# Fitting a nanobody to a mixed hydrophobic and polar site on a DUF4286 protein

The site on this DUF4286 family protein from Alphaproteobacteria posed a familiar chemical problem. Aromatic and aliphatic side chains from its helices and strands lay among hydroxyls, amides and charges, so a binder had to cover the greasy surface without stranding polar groups away from water. All structures and binding effects here were computed rather than measured, and may be mistaken.

Target sequence: MEKFTSIITTTFPSNPAFLEWETITKDFFLSDKNIVRFLKENGMTKWTWSKTDEIEPVRVVIVMEYENKESFEKCQKIFSKYMPNIRNKGMIYKSNIIRGNVIFDQI

Starting nanobody: QLQLVESGGGLVQAGGSLRLSCTASGSYEAIGWFRQGPGKEREFVAYISLLVDDTYYADSVKGRFTISRDNAKNTLYLQMNSLKSEDTAVYYCAAILYAEDLGFFVWGKGTRVTVSS

The two are predicted to dock like this:
């Protein structure tokens, strides 16, 4: 079974906009809500954020990896269950997503 | 850029019914309704996840409210039956472009619902 990857690129108009997003998102997912534990238990194997050195715009690459496509689908159900608890402030950013099977994995 | 426009709010008597609409100008992976009553925090009402093809309701509205979607019109509906005074609130349509984008909703401006005795 092939690993499955989601790659999100997010563009913020400024560093203050990025910092607001970072604070809100980390507070939500890294609090005592157990969301990260449930994602791990259902087969998420990687979740990283990589930020560019640019100031205007600021870009972030988010990589999420799953044991296989079935694990991805289980984790989507977890994300969906937690959506009602998320609070945001109408932040402005652009996101694009690419999803696919891992076809080369040497390291 | 995704935009959401709510309509259908108004004044209704307790026990009555009202149907809210939300028209979206783009794609999303989940869409739903939140509400904010006087002096209260914004609370979840109902939403649809398109990715897992499932619906969710707050306990306070289950059995009375029905969420549905018309794909052709890209329009979300909330049918509200057996309305109570505690349902008085500004109702907000909210959508998420990608579920893995950590739940940042795009919000509409809201539509006011007032339930009178």
């Amino acid at each position: 079974m092939e690993k499955f990857t989601s790659i999100i690129t997010t563009t913020f108009p400024s560093n203050p906009a990025f910092l607001e997003w970072e604070t809100i998102t980390k507070d939500f997912f890294l609090s005592d809500k157990n969301i990260v534990r449930f994602l791990k238990e259902n087969g998420m194997t990687k979740w990283t954020w990589s930020k560019t050195d640019e100031i205007e715009p600021v870009r972030v690459v988010i990589v999420m990896e799953y044991e296989n496509k079935e694990s991805f689908e289980k984790c989507q159900k977890i994300f969906s269950k937690y959506m009602p608890n998320i609070r945001n402030k109408g932040m402005i950013y652009k996101s694009n997503i690419i999803r696919g099977n891992v076809i080369f994995d040497q390291i | 850029q995704l935009q959401l426009v709510e309509s259908g709010g108004g004044l209704v008597q307790a026990g009555g019914s009202l149907r809210l609409s939300c028209t979206a100008s783009g794609s999303y992976e989940a869409i739903g309704w939140f509400r904010q009553g006087p002096g209260k925090e914004r609370e979840f009402v109902a939403y649809i996840s398109l990715l897992v093809d499932d619906t969710y309701y707050a306990d306070s509205v289950k059995g009375r409210f029905t969420i549905s979607r018309d794909n052709a019109k890209n329009t979300l509906y909330l049918q509200m039956n057996s309305l109570k005074s505690e349902d008085t609130a500004v109702y907000y349509c909210a959508a998420i472009l990608y579920a893995e984008d950590l739940g940042f909703f795009v919000w509409g401006k809201g539509t006011r619902v007032t339930v009178s005795s």

Numbering is sequential along each chain and follows no antibody scheme. In the starting model, the nanobody's third variable loop, CDR3, reached between the target's strands and helices, while the CDR2 region lay along the target helix carrying Gln76 and Ser80. Each trial made swaps in the best nanobody so far, called the reference.

## Trial 1

With serine in place of Asp54, valine in place of Ala99 and aspartate in place of Glu100, the complex was predicted to be far less stable. In the reference, binder Asp54 paired with target Lys77, while Glu100 in CDR3 formed a salt bridge to target Arg99 and hydrogen bonds to Ser6 and Tyr66. The shorter aspartate might not have reached those partners, but the variant could not be placed reliably, leaving the cause open.

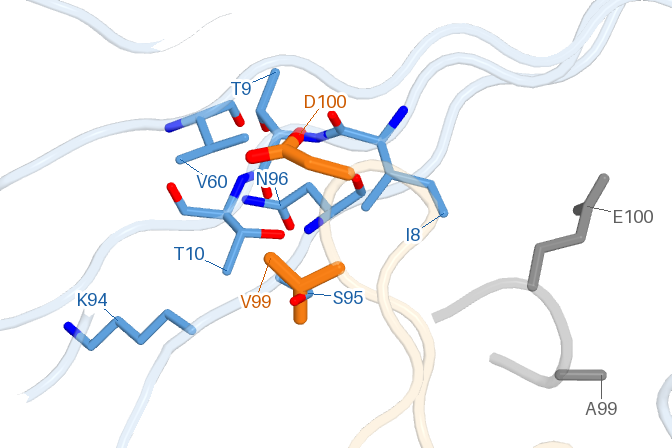
Aspartate in place of Glu100 and valine in place of Ala99, overlaid on the earlier pose, with old side chains gray, new ones orange and target residues, including Ile8, Thr10 and Ser95, blue. Each close-up shows one of several predicted models, with close polar atoms joined by dashes; the discussion ignores those that don't recur across predictions.

## Trial 2

With tryptophan in place of Tyr56 and phenylalanine in place of Leu102, the modelled interface was plausibly as stable as before. Both larger side chains touched more of the target, the tryptophan adding Ser80 and the phenylalanine adding Thr25, Trp47 and Met64. Losses elsewhere may have offset this, including the hydrogen bond from binder Glu100 to target Tyr66. Neither swap was kept.

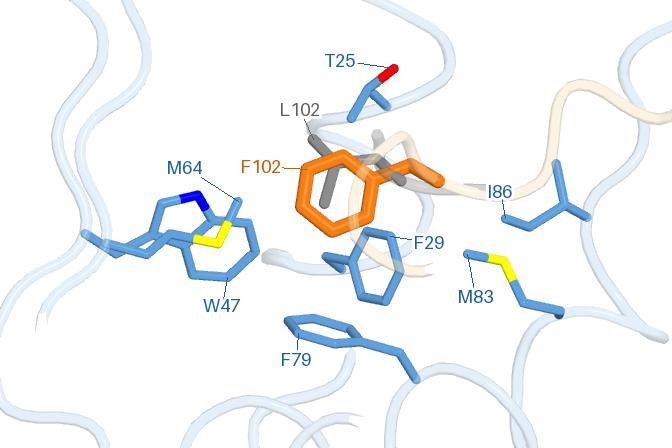
Phenylalanine in place of Leu102, with target Thr25, Phe29, Trp47, Met64 and Phe79.

## Trial 3

In the predictions, glutamine in place of Ser49 and methionine in place of Tyr98 appeared neutral. The glutamine kept the hydrogen bond to target Ser80 and also reached Gln76, while the methionine held the target strand from Ser95 to Ile97 and added Ile8. Binder Glu100 again lost its bond to target Tyr66, perhaps cancelling the gains, and the reference stood.

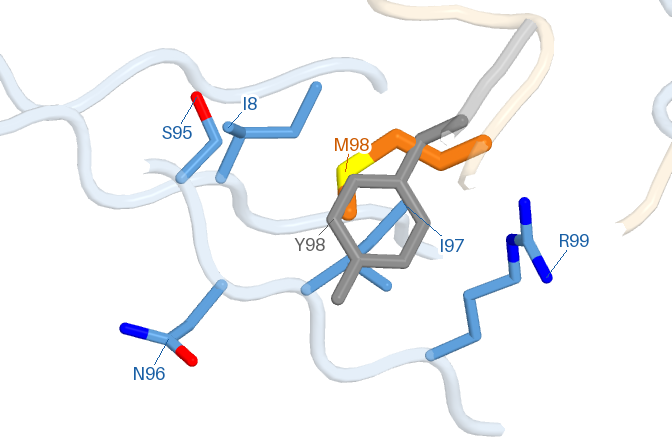
Methionine in place of Tyr98, with target Ile8, Ser95, Asn96 and Ile97.

## Trial 4

The predicted affinity with valine in place of both Ala99 and Glu100 came out behind the reference. The first valine settled against target Phe79 and Ser80, and the second kept contact with Met64 and Phe79. Valine, however, could not replace the glutamate's bonds to target Ser6, Tyr66 and Arg99, which probably mattered more than the added packing.

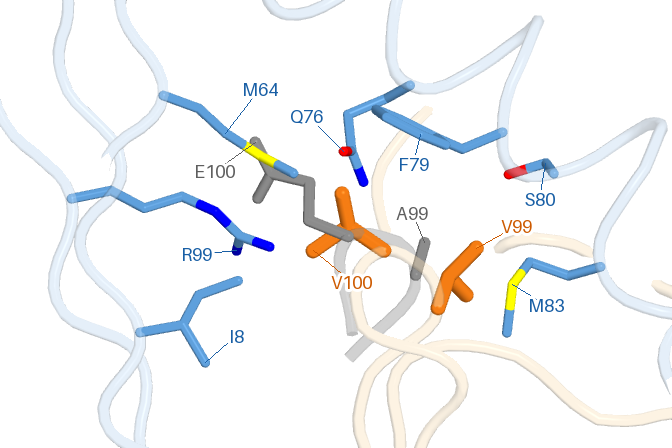
Valine in place of both Glu100 and Ala99, with target Met64, Phe79, Ser80 and Arg99.

## Trial 5

For phenylalanine in place of Tyr98 and leucine in place of both Asp101 and Phe104, essentially no effect on affinity was expected. Binder residue 101 traded hydrogen bonds to target Tyr93 and Ser95 for packing against Ile8 and Trp21. The new phenylalanine still covered the target strand, and binder Leu104 still met target Trp21. These CDR3 positions seemed tolerant, but the swaps were not kept.

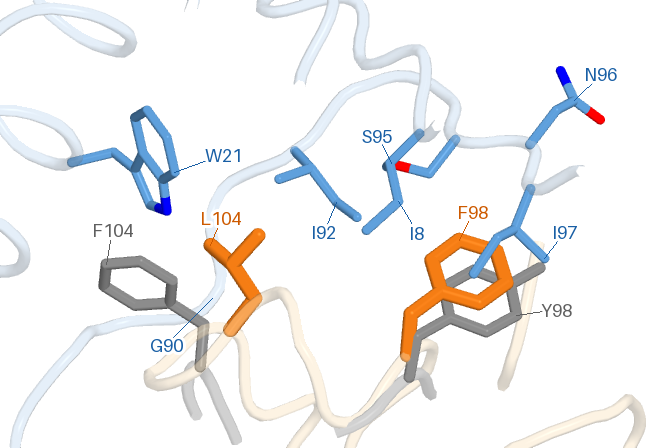
Leucine in place of Phe104 and phenylalanine in place of Tyr98, with target Ile8, Trp21, Ile92 and Ile97.

## Trial 6

Once the binder acquired tryptophan in place of Glu29, histidine in place of Leu102 and methionine in place of Phe105, the complex was predicted to be much less stable. The swaps removed a CDR1 salt bridge to target Arg99 and put a polar ring where leucine had met target Phe29 and Phe79. Either could have hurt, but no trustworthy binding geometry emerged.

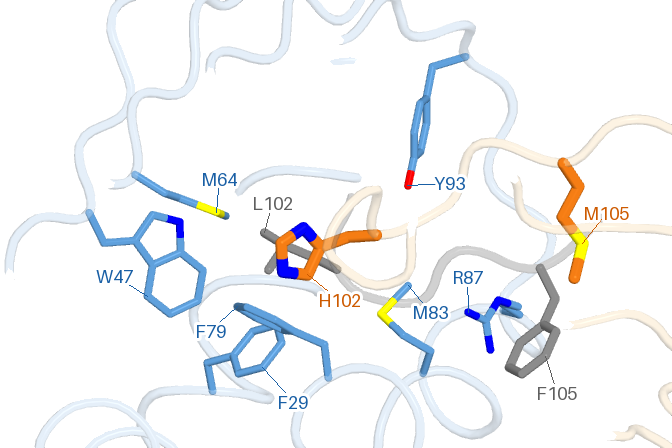
Histidine in place of Leu102 and methionine in place of Phe105, with target Phe29, Phe79 and Met83.

## Trial 7

With tryptophan in place of Asp54, phenylalanine in place of Leu102 and methionine in place of Gly103, the modelled interface was plausibly far less stable. The phenylalanine had been tolerated in trial 2, so suspicion fell on losing the salt bridge to target Lys77 or on crowding CDR3 with methionine. The variant's placement was too uncertain to decide.

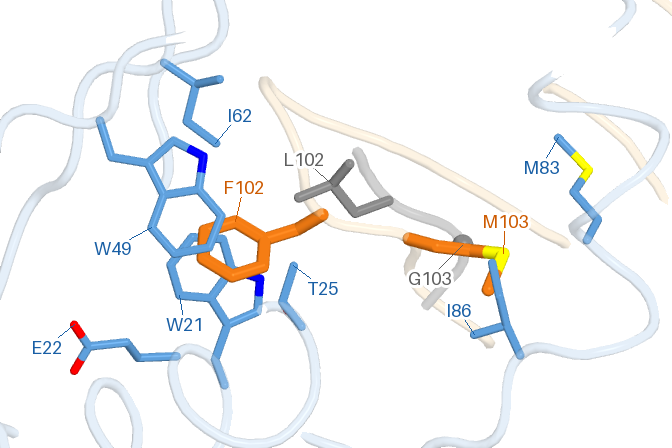
Phenylalanine in place of Leu102 and methionine in place of Gly103, overlaid on the earlier pose, with target Trp21, Thr25 and Met83.

## Trial 8

In the predictions, tyrosine in place of Leu51 and arginine in place of both Leu102 and Phe105 appeared to compromise binding severely. The replaced CDR3 residues had rested on target Phe29, Phe79, Met83 and Ile86. Burying positive charges on that greasy surface was probably costly, although there was no dependable pose to inspect.

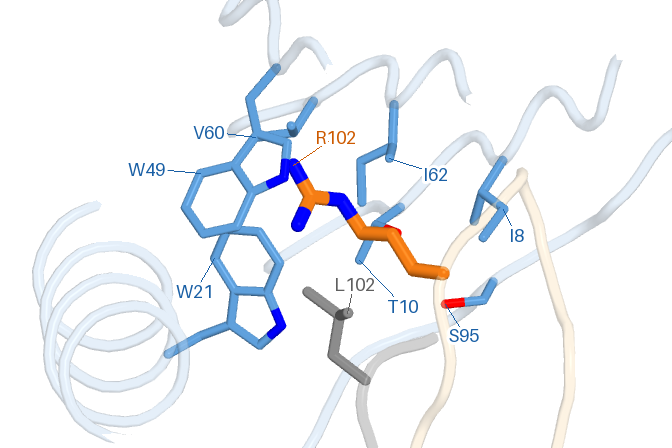
Arginine in place of Leu102, overlaid on the earlier pose, with target Ile8, Trp21 and Ile62.

## Trial 9

The predicted affinity with serine in place of both Tyr47 and Phe104 came out ahead, and this variant became the reference. Binder Tyr47, just before CDR2, had bonded to the backbone of target Ser80 and Lys81, whereas serine merely touched Met83. Binder residue 104 gave up packing on target Trp21, Met91 and Tyr93 for a backbone hydrogen bond to Tyr93. These sparser contacts did not explain the improvement.

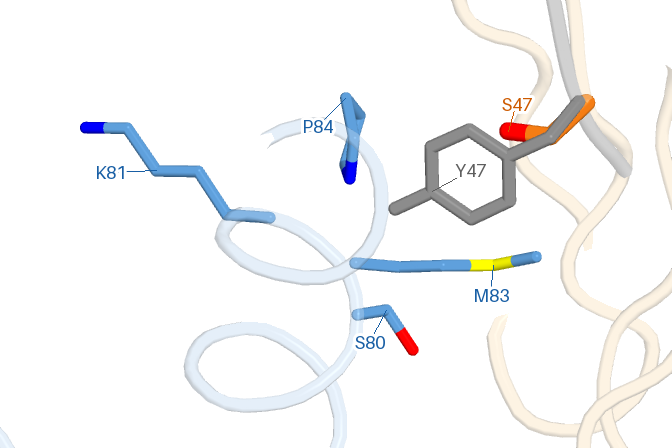
Serine in place of Tyr47, with target Ser80, Lys81, Met83 and Pro84.

## Trial 10

For threonine in place of Gly103 and phenylalanine in place of Ser104, the computed effect on affinity was strongly beneficial. Both old residues had bonded through their backbones to target Tyr93. The threonine, offering a hydroxyl and a methyl, now hydrogen-bonded to target Thr25 and packed against Phe28, while the restored phenylalanine met target Thr10 and Trp21. Binder Leu97 also gained target Ile92, suggesting a better-seated CDR3. Both swaps were carried forward, their separate shares unknown.

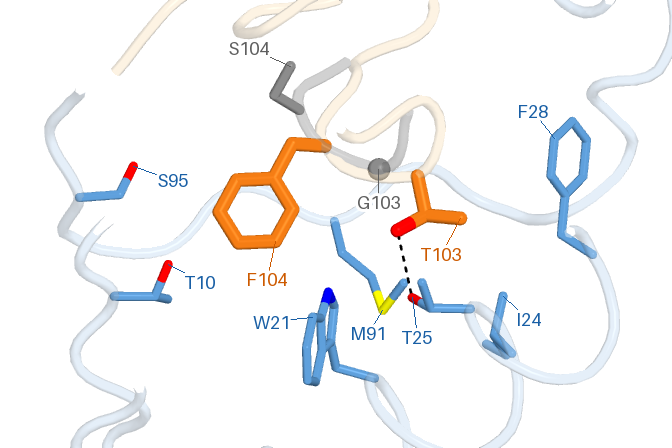
Threonine in place of Gly103 and phenylalanine in place of Ser104, with target Thr10, Trp21, Thr25 and Phe28.

## Trial 11

Given glycine in place of Glu100 and leucine in place of Phe105, the complex was predicted to be far less stable. Glycine removed the side chain linking target Ser6, Tyr66 and Arg99, and leucine replaced a ring that had lain along the target loop from Ile86 to Gly90. No convincing pose was found, but losing the carboxylate was a likely contributor, consistent with trial 4.

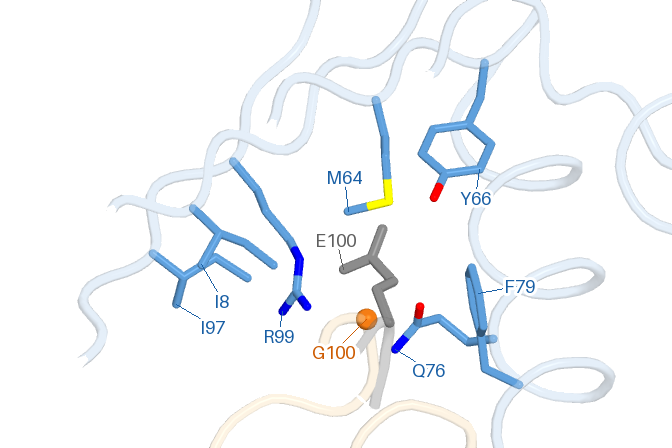
Glycine in place of Glu100, with target Met64, Tyr66, Phe79 and Arg99.

## Trial 12

With arginine in place of Val52, phenylalanine in place of Leu102 and valine in place of Phe105, the modelled interface was plausibly much less stable. Binder Val52 had fitted against target Glu73, Gln76 and Lys77, but arginine only grazed that helix. The new phenylalanine lost target Tyr82, and the new valine kept only Ile86 of the target loop. The whole binder shifted, so no single swap could be blamed.

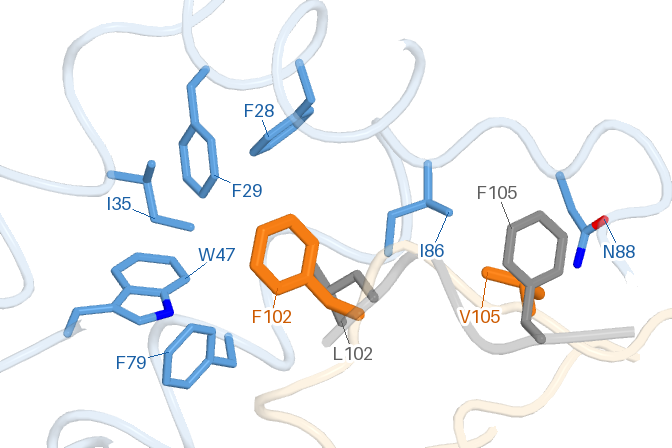
Phenylalanine in place of Leu102 and valine in place of Phe105, with target Phe28, Phe29, Phe79 and Ile86.

## Trial 13

In the predictions, asparagine in place of Ser49, phenylalanine in place of Ile96 and asparagine in place of Phe105 appeared to boost binding. Binder Asn49 bonded to target Gln76 as well as Ser80, and binder Phe96 maintained the packing on target Met83. Binder Asn105 kept the backbone pairing with target Met91 and exchanged ring packing for hydrogen bonds to Asn88 and the Gly90 backbone. A small amide plausibly suited that loop's polar groups, though the gain belonged to the set. All three swaps entered the reference.

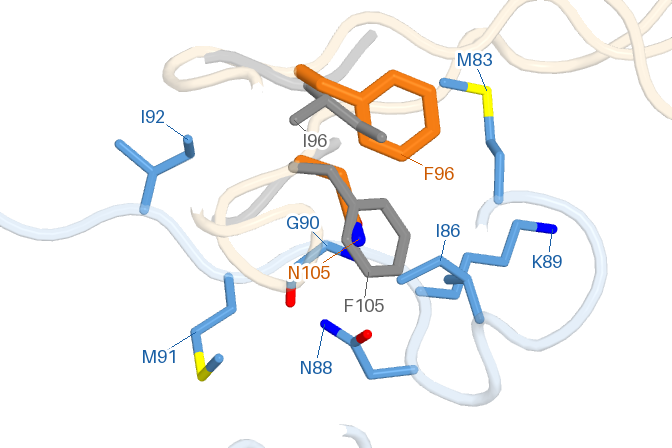
Asparagine in place of Phe105 and phenylalanine in place of Ile96, with target Met83, Asn88, Gly90 and Met91.

## Trial 14

The predicted affinity with methionine in place of Glu29, histidine in place of Tyr98 and proline in place of Leu102 came out far behind. Methionine lost the salt bridge to target Arg99, and histidine lost the tyrosine's hydrogen bonds to target Ser95 and Asn96. Proline still found hydrophobic partners in target Phe28, Phe29 and Ile86, but may have constrained the CDR3 backbone unfavorably.

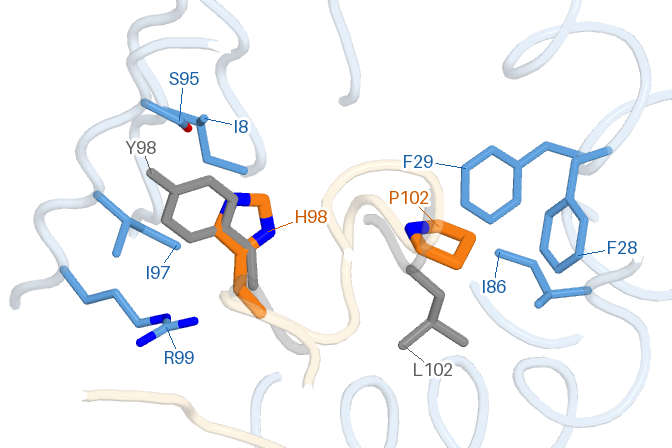
Histidine in place of Tyr98 and proline in place of Leu102, with target Ile8, Phe28, Phe29 and Ile97.

## Trial 15

For arginine in place of Asn49 and tyrosine in place of Phe96, the computed effect on affinity was strongly detrimental. Arginine may have been too long for the space where asparagine bonded to target Gln76 and Ser80, and tyrosine added a hydroxyl to a ring that had touched target Met83. Without a reliable pose, both remained conjectures.

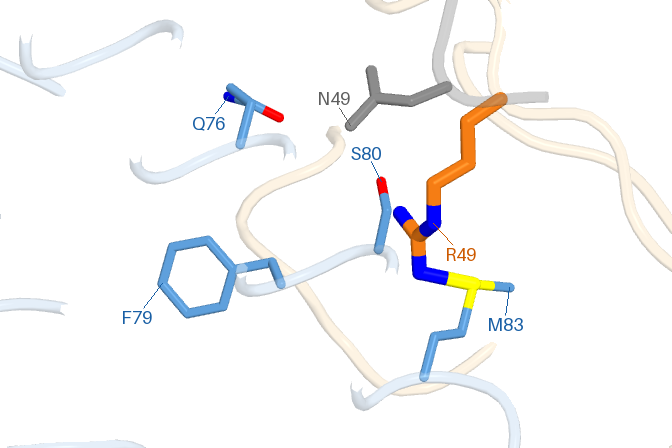
Arginine in place of Asn49, with target Gln76, Phe79, Ser80 and Met83.

## Trial 16

With valine in place of Leu51 and leucine in place of Tyr98, the complex was predicted to be about as stable as before. Valine packed against target Phe72, Gln76 and Arg99, which its predecessor had only brushed. Binder Leu98 kept target Ile8 and Ile97 but lost the strand hydrogen bonds, suggesting these were dispensable or compensated for. The reference was unchanged.

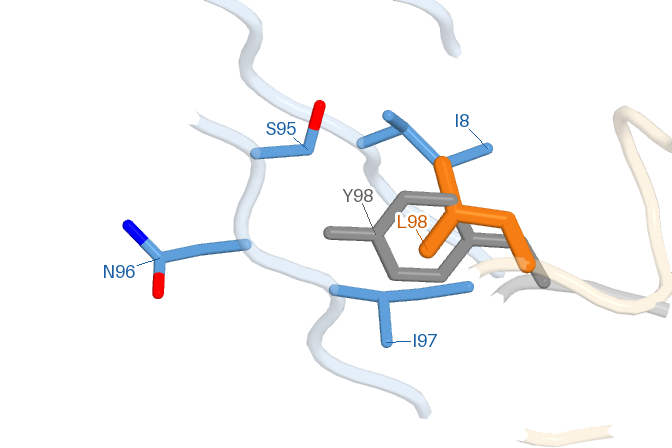
Leucine in place of Tyr98, with target Ile8, Ser95, Asn96 and Ile97.

## Trial 17

In the predictions, isoleucine in place of Ser47 and leucine in place of Glu100 appeared to weaken binding greatly. The isoleucine lost the serine's contact with target Met83. The leucine packed among target Met64, Phe72 and Phe79, much as glutamate had, but offered no bonds to Ser6, Tyr66 or Arg99. Filling this pocket without satisfying its polar groups again seemed insufficient.

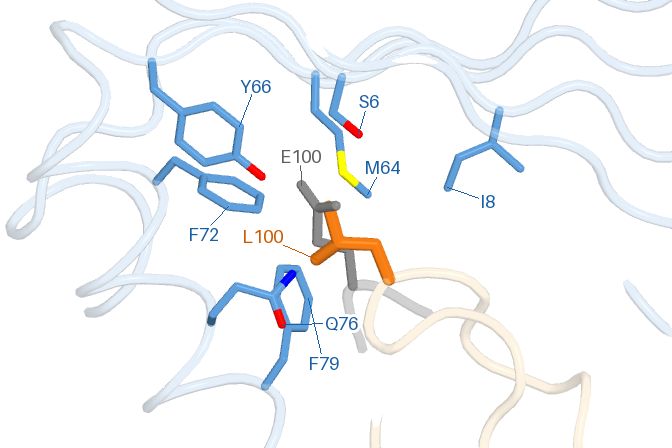
Leucine in place of Glu100, with target Ser6, Met64, Tyr66, Phe72 and Phe79.

## Trial 18

The predicted affinity with valine in place of Leu51, serine in place of Asp54 and glycine in place of Thr103 came out far behind. Serine scarcely reached target Lys77, where aspartate had packed. Glycine surrendered the threonine's hold on target Ile24, Thr25, Phe28 and Asn88 for a backbone bond to Tyr93, and binder Asn105 also lost its bond to target Asn88. Since the valine had been tolerated in trial 16, the other swaps were the likelier causes.

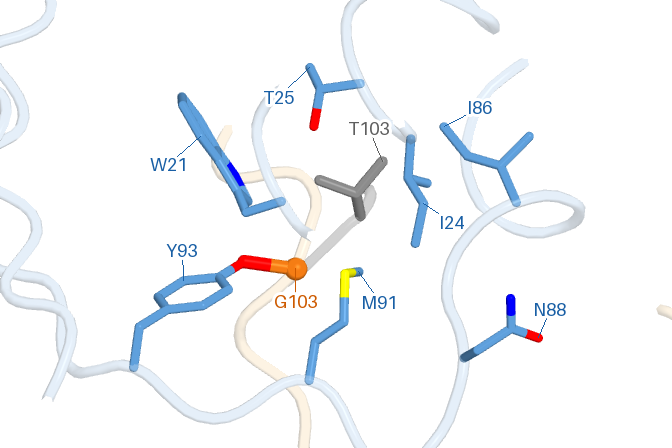
Glycine in place of Thr103, with target Ile24, Thr25, Asn88 and Tyr93.

## What this target wants from a binder

The best design was the one from trial 13, with a confidently modelled interface and predicted binding far better than the start's. It carried Ser47, Asn49, Phe96, Thr103 and Asn105, with Phe104 removed and then restored.

Final nanobody: QLQLVESGGGLVQAGGSLRLSCTASGSYEAIGWFRQGPGKEREFVASINLLVDDTYYADSVKGRFTISRDNAKNTLYLQMNSLKSEDTAVYYCAAFLYAEDLTFNVWGKGTRVTVSS

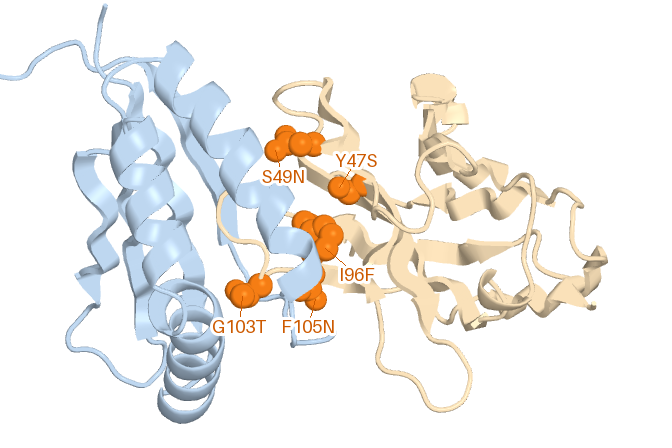
The final complex, with the target pale blue, the binder pale orange and side chains that differ from the start as orange spheres.

The predictions favored a CDR3 that matched the site's mixed chemistry. The most consistent case was binder Glu100, whose carbon chain packed against target Met64 and Phe79 while its carboxylate engaged Ser6, Tyr66 and Arg99. Every variant replacing it fell behind, even with aspartate. Hydrophobic binder residues supplied the surrounding packing, with position 96 on target Met83, 98 on Ile8 and Ile97, 102 on Met83 and Ile86, and 104 on Trp21.

Where the target offered polar partners, the favored designs used compact hydrogen-bonding side chains, with binder Thr103 facing target Thr25, Asn105 facing the Asn88 loop and Asn49 facing Gln76 and Ser80. They also had a small serine at binder position 47 and kept the acidic Glu29 and Asp54 near target Arg99 and Lys77.

The predictions disfavored variants with arginine at binder positions 49, 52, 102 or 105, histidine or proline at 102, or a return to glycine at 103, and extra packing did not reliably help. Because every trial combined swaps, these preferences remained inferences about individual positions.